# Fitting a helical minibinder to RPC9

The site on RPC9, a subunit of DNA-directed RNA polymerase III, here from Prostigmata, poses a mixed chemical problem. Its helices and loops display aliphatic side chains and a tyrosine among amides and charged groups. A binder has to cover the oily patches while giving a partner to any polar group it cuts off from water.

Target sequence: MDIVGNEKLLSNLEVLTILREMKSKKRIKEQKNVATIAYETCKYLEETPCKHQSAESVVNYLKVMKEKAFRLTKAEKLQILNQRPSTLIEVQLLIEENEERFSEEALNEMLAVVEETLPVGQIEENE

Starting minibinder, 63 residues in three helices: SKERGMYIMIAAVKLFYAAELLKSERLRAAGNTILYDAFIHFKPSEREGIIEEADREVRRLLN

The predicted pose of the binder on its target:
Amino acid sequence: MDIVGNEKLLSNLEVLTILREMKSKKRIKEQKNVATIAYETCKYLEETPCKHQSAESVVNYLKVMKEKAFRLTKAEKLQILNQRPSTLIEVQLLIEENEERFSEEALNEMLAVVEETLPVGQIEENE
Amino acid sequence: SKERGMYIMIAAVKLFYAAELLKSERLRAAGNTILYDAFIHFKPSEREGIIEEADREVRRLLN
Repeated sequence: MDIVGNEKLLSNLEVLTILREMKSKKRIKEQKNVATIAYETCKYLEETPCKHQSAESVVNYLKVMKEKAFRLTKAEKLQILNQRPSTLIEVQLLIEENEERFSEEALNEMLAVVEETLPVGQIEENE
Repeated sequence: SKERGMYIMIAAVKLFYAAELLKSERLRAAGNTILYDAFIHFKPSEREGIIEEADREVRRLLN
């Protein structure tokens, strides 16, 4: 079984969209295990940063990342999108050999793009 | 944490199972995305073993 896909890397938002569509189909509802898997995976994804994202925010993130011309792989851009790092340590964990590839200034610029383009939710009940 | 990583890995393996059952390339791609989420919680040297453990657990849960 091929667990590792080579070409199509999806964002967590795209995965969530796929699973929500799948949950609504009658054929899937009759497949109890598959329906449970879709439900459980949606619940996981709704606890990740993608629950606050939209197609628009993802496109904007990718546009700004391209304009900044960071030398990141496609997988690295996606990992940053999916994990939404907010500290230097967090972004360093997502980029292999970052000390050899990027200055601290460059890493902080990446964090600024994330802050600018990828929303975090706030609960306004705090008064 | 290692426990959260295993939870995510099990989700990824479940998606691969569903993808094979439904012959769905979209679900296989979804499984890969979740797999990479899980990898963050494990050293590279641990990943193959964790995948095998998750596969055994998923087969147990789906029986």

All structures and binding effects described here are predicted, not measured. Each step mutates the best design so far, initially the starting minibinder. Target residues are called out as such, and all others belong to the binder.

## Step 1: F16I/L22D/T33M

Thr33 hydrogen-bonds to the backbone of target Leu10 and rests against target Asn12 and Val15. Leu22 grazes target Met22, Ile28 and Val34, while Phe16 makes no lasting contact. Predicted binding deteriorates sharply, and no reliable binding arrangement emerges. Methionine lacks threonine's hydroxyl and aspartate puts charge near oily groups, so either could be responsible.

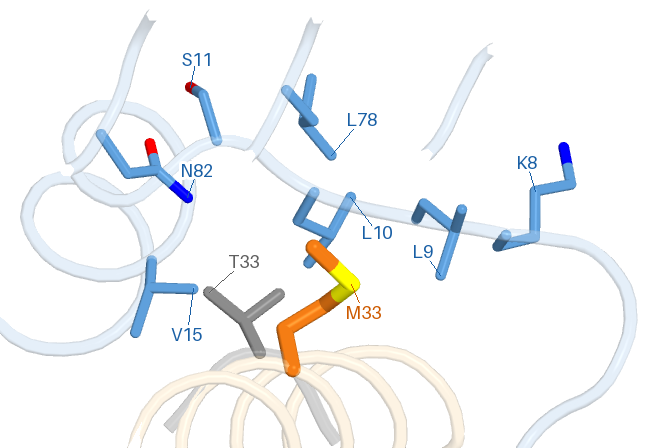
T33M overlaid on the earlier pose near target Leu10 and Val15, with the old side chain gray, the new one orange and target residues blue. Here and below, any dashes link polar atoms that lie close in one sampled model; only those that persist from model to model count as bonds in the text.

## Step 2: A30L/Y36F/I51V

Ala30 sits against target Val15, Tyr36 brushes target Gln79, and Ile51 has no steady partner. The variant is predicted to bind far worse and cannot be placed with confidence. Leucine may be too large for the space alanine occupies.

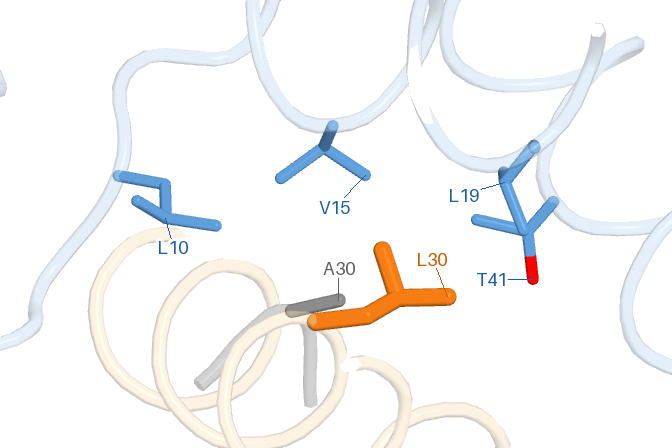
A30L near target Leu10, Val15, Leu19 and Thr41.

## Step 3: L15K/A30L/I40L

Leu15 touches target Ile37, Ala30 meets target Val15, and Ile40 lies against target Gln83 and Leu94. These mutations produce a large predicted loss, leaving the complex ill defined. Besides possible crowding at position 30, lysine may bring charge into a hydrophobic contact.

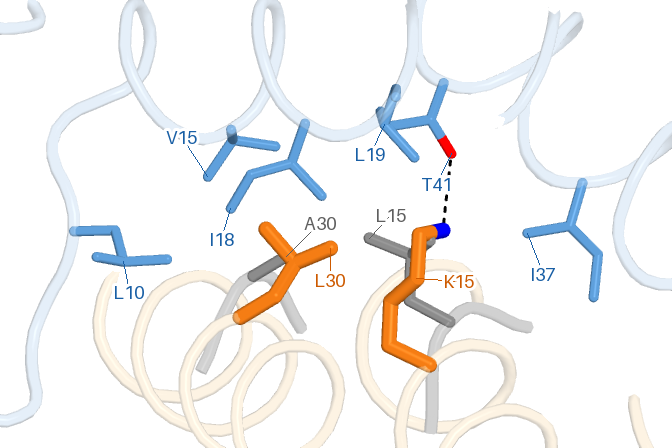
A30L and L15K near target Val15, Leu19 and Ile37.

## Step 4: K14V/L15N/A29F

Lys14 and Leu15 both contact target Ile37, and Lys14 forms a salt bridge with target Glu40. Ala29 touches target Leu10. The effect is to reduce predicted binding greatly, with no dependable pose. Valine cannot keep the salt bridge, asparagine suits an oily partner poorly, and phenylalanine may not fit.

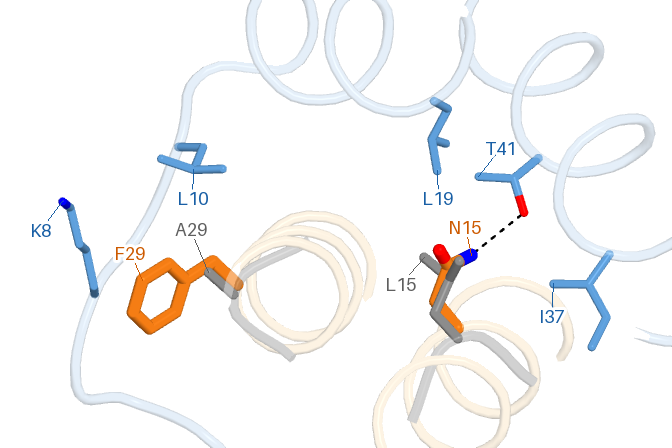
L15N and A29F near target Leu10 and Ile37.

## Step 5: R26L/D37N/E48R

In helix 2, Arg26 leans on target Ile18 and pairs with target Glu21, while Asp37 hydrogen-bonds to target Asn12, Tyr44 and Gln83. Glu48, in helix 3, has no stable contact. Predicted binding improves, and all three mutations carry forward.

Leu26 gives up the salt bridge but still meets target Ile18, Asn37 keeps the same hydrogen-bond partners, and Arg48 stays unengaged. Leucine may suit its oily neighbor better, and a neutral amide may cost less to bury than a carboxylate, but neither effect is isolated.

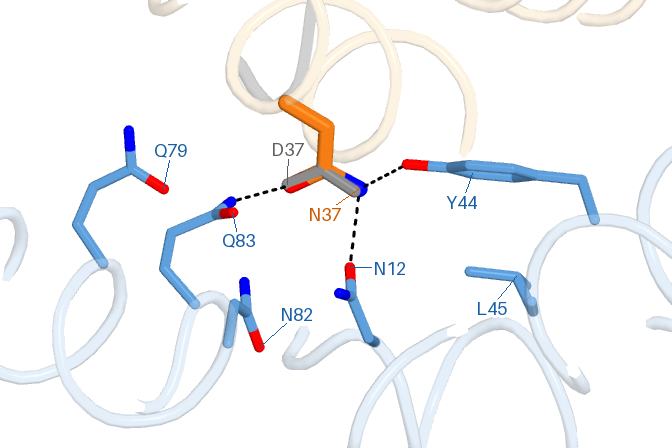
D37N near target Asn12, Tyr44 and Gln83.

## Step 6: L15W/L22I/L35H

In the best design so far, Leu15 contacts target Leu19 and Ile37, Leu22 skims the surface around target Ile28, and Leu35 lacks a steady partner. The variant is expected to bind far worse.

Trp15 reaches more of the target and hydrogen-bonds to its Thr41, and Arg28 gains a salt bridge to target Glu7. However, Tyr7 and Ile34 lose contact with target Tyr44. The bulky indole may add contacts at the expense of the overall fit.

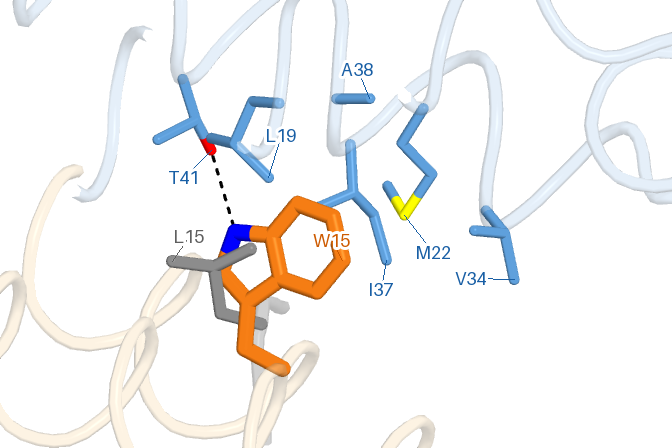
L15W near target Leu19, Met22, Ile37 and Thr41.

## Step 7: Y17E/L35M/Y36F

Tyr17 lies against target Ile37 and Tyr36 against target Leu9, while Leu35 is unengaged. Together the mutations produce a loss in predicted binding.

Glu17 and Met35 make no lasting contact, and Phe36 trades target Leu9 for a backbone hydrogen bond to target Gln79. Tyr7 and Leu62 also leave target Tyr44 and Asn33, respectively. Reduced packing is a plausible cause.

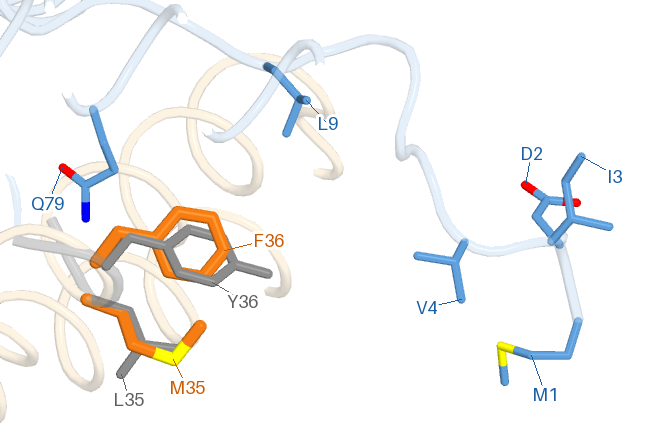
Y36F and L35M near target Ile3, Leu9 and Gln79.

## Step 8: A18K/L21A/Y36T

Ala18 sits on target Val34, Leu21 brushes target Gln31 and Val34, and Tyr36 meets target Leu9. What these mutations do is cut predicted binding severely.

Lys18 still touches target Val34, Ala21 falls out of contact, and Thr36 makes the backbone bond to target Gln79. Tyr7 and Leu62 again disengage. A long, charged side chain may be a poor match for the target's valine.

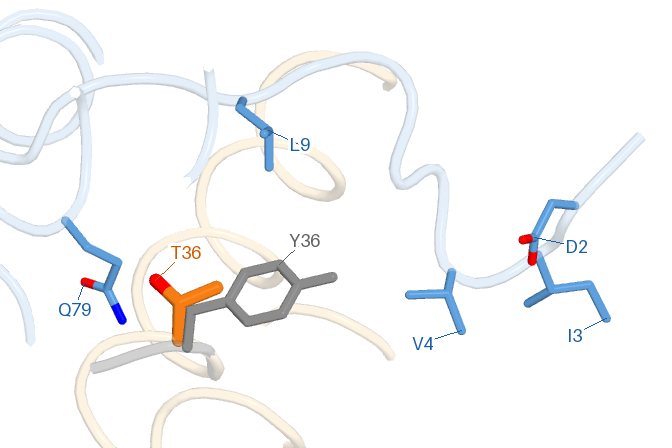
Y36T near target Leu9 and Gln79.

## Step 9: L22F/L26F/I34V

Leu22 touches the target only lightly, Leu26 meets target Ile18, and Ile34 nestles against target Thr41, Tyr44 and Leu45. Computed binding deteriorates greatly.

Phe22 settles on target Ile28, Gln31 and Val34, and Phe26 retains target Ile18, but the binder's new Val34 only grazes target Thr41. Shortening this central side chain probably costs more than the added packing repays.

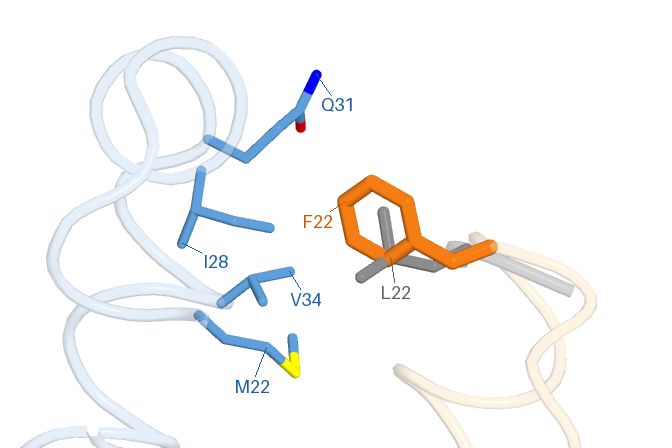
L22F near target Met22, Ile28, Gln31 and Val34.

## Step 10: A29I/T33I/Y36V

All three positions face one target loop: Ala29 touches its Leu10, Thr33 bonds to that residue's backbone, and Tyr36 covers its Leu9. The variant is predicted to bind far worse, with no credible placement. As in step 1, losing the threonine hydroxyl may matter, as may extra bulk at position 29.

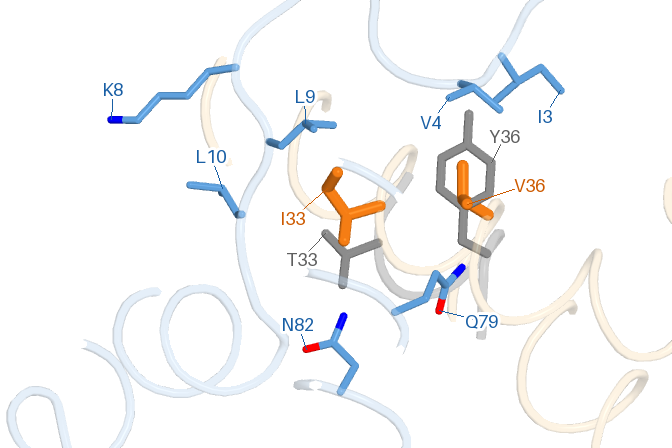
T33I and Y36V near target Leu9, Leu10 and Gln79.

## Step 11: N32H/I34H/N37L

Asn32 grazes target Asp2, Ile34 covers the patch around target Tyr44, and Asn37 bonds to target Asn12, Tyr44 and Gln83. The mutations produce a large predicted loss.

The binder shifts. His32 has no steady partner, His34 bonds to target Asn12 and touches target Tyr44, and Leu37 lies against target Gln79 and Gln83. Leucine cannot replace the amide's hydrogen bonds, which likely helped hold the original position.

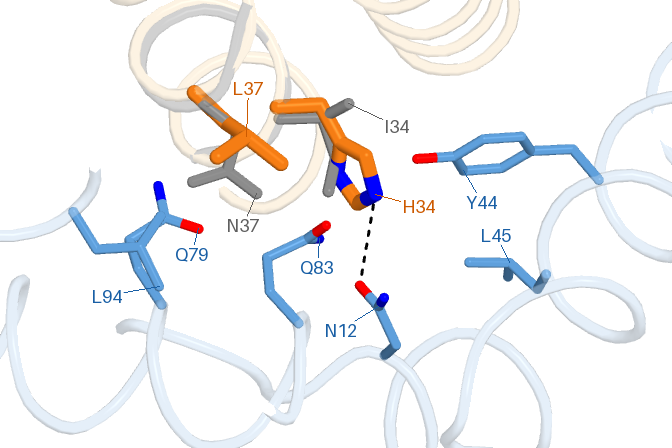
N37L and I34H near target Asn12, Tyr44 and Gln83, with the old binder overlaid on the new pose.

## Step 12: A30V/N32A/L35D

Ala30 meets target Val15, Asn32 brushes target Asp2, and Leu35 has no regular contact. The result is much weaker predicted binding.

Val30 extends to target Ile18 and Leu19, while Ala32 and Asp35 make only glancing contacts. Lys14 loses its salt bridge, and Thr33 leaves target Asn12. Even valine may wedge the helices apart, though the new charge could also contribute.

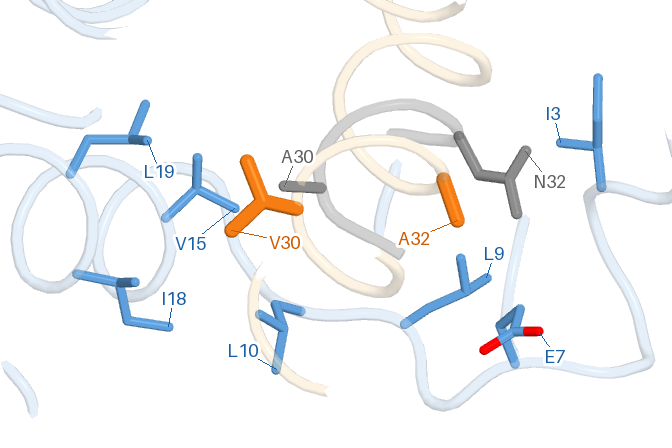
A30V and N32A near target Leu9, Val15, Ile18 and Leu19.

## Step 13: A30M/Y36F/F39Y

Ala30 rests on target Val15 and Tyr36 on target Leu9, while Phe39 is unengaged. Predicted binding deteriorates.

Met30 contacts target Val15, Ile18 and Leu19, Phe36 makes the backbone bond to target Gln79, and Tyr39 finds no partner. Flexible methionine may fit more easily than valine or leucine, which could explain the milder loss.

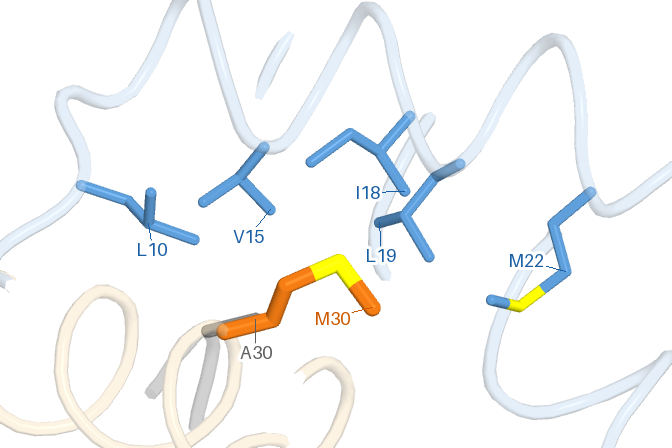
A30M near target Val15, Ile18 and Leu19.

## Step 14: Y7I/Y17H/Y36Q

Tyr7, Tyr17 and Tyr36 touch target Tyr44, Ile37 and Leu9, respectively. The variant shows no clear predicted gain or loss and is not kept.

Ile7 and His17 lose those contacts, and Gln36 makes the backbone bond to target Gln79. These rings appear dispensable, suggesting that step 7 suffers from something beyond lost tyrosine packing, perhaps the charge of Glu17.

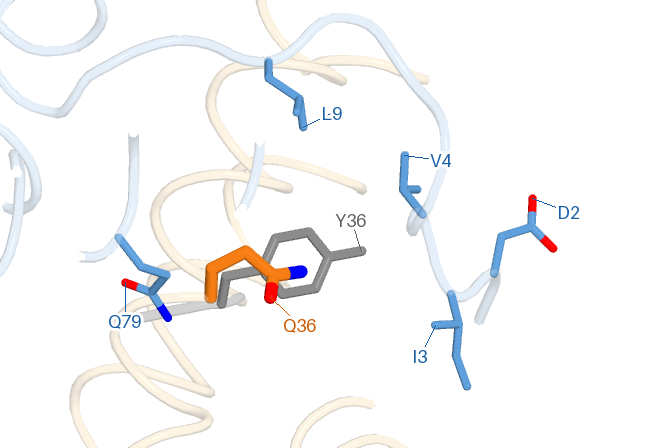
Y36Q near target Leu9 and Gln79.

## Step 15: L21Q/Y36R/R48K

Leu21 skims target Gln31 and Val34, Tyr36 meets target Leu9, and Arg48 has no stable contact. The mutations produce essentially no net change in predicted binding and are not carried forward.

Gln21 hydrogen-bonds to target Gln31 and Asn33, Arg36 makes the backbone bond to target Gln79, and Lys48 stays unengaged. Leu62 leaves target Asn33. The new bonds may merely replace bonds to water.

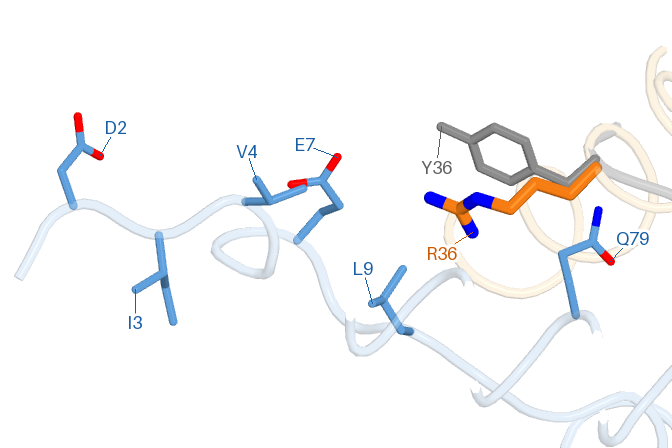
Y36R near target Asp2, Glu7, Leu9 and Gln79.

## Step 16: A11L/Y36R/I51R

Ala11, in helix 1, scarcely reaches target Thr41. Tyr36 contacts target Leu9, and Ile51 contacts target Met1. These mutations boost predicted binding, and all are kept.

Leu11 fits against target Glu40, Thr41 and Tyr44, while Tyr7 leaves that tyrosine. Arg36 makes the backbone bond to target Gln79, Arg51 disengages, and Ile40 gains contact with target Leu94. Since Y36R also appears in the neutral step 15, leucine filling spare room is an attractive explanation, though no variant isolates it.

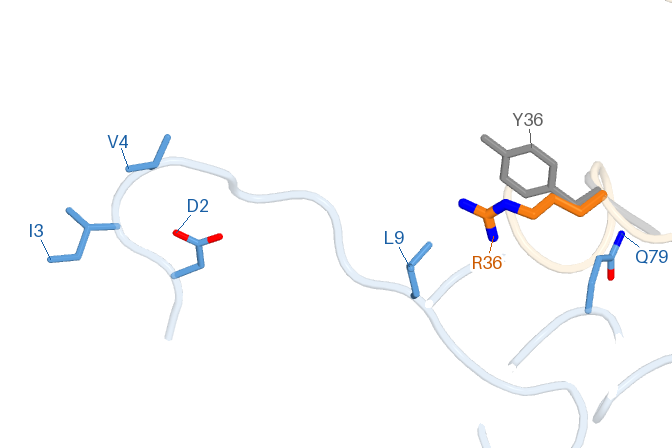
Y36R near target Asp2, Leu9 and Gln79.

## The resulting design

The best design overall carries A11L/R26L/Y36R/D37N/E48R/I51R. It is predicted to bind far better than the start, with a confidently modelled interface.

Final sequence: SKERGMYIMILAVKLFYAAELLKSELLRAAGNTILRNAFIHFKPSERRGIREEADREVRRLLN

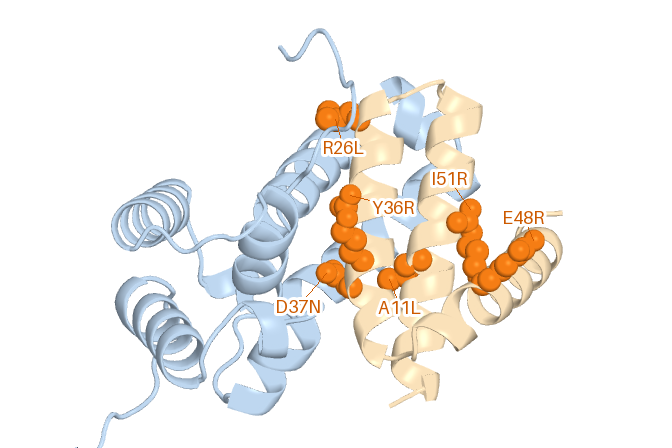
The final complex, with the target pale blue, the binder pale orange and side chains that differ from the start as orange spheres.

## What RPC9 wants from a binder

The predictions favor aliphatic side chains sized to their spaces. On helix 1, Ile8 and Leu11 cover target Tyr44, Leu15 meets target Ile37, and small Ala18 faces target Val34. On helix 2, Leu26, Leu27, Ile34 and Ile40 supply packing, while Ala29 and Ala30 allow a close approach to target Leu10 and Val15.

They also favor specific polar partners: a cation at position 14 for target Glu40, a hydroxyl at 33 for the backbone of target Leu10, and an amide at 37 for target Asn12, Tyr44 and Gln83. Positions 7 and 36 appear more permissive.

Because the mutations come in groups, the cautions are inferences. The predictions discourage enlarging positions 29 and 30, putting polar or very bulky residues at 15, shrinking Ile34, and removing the hydrogen-bonding groups at 33 and 37. They favor preserving this central fit over simply adding contacts.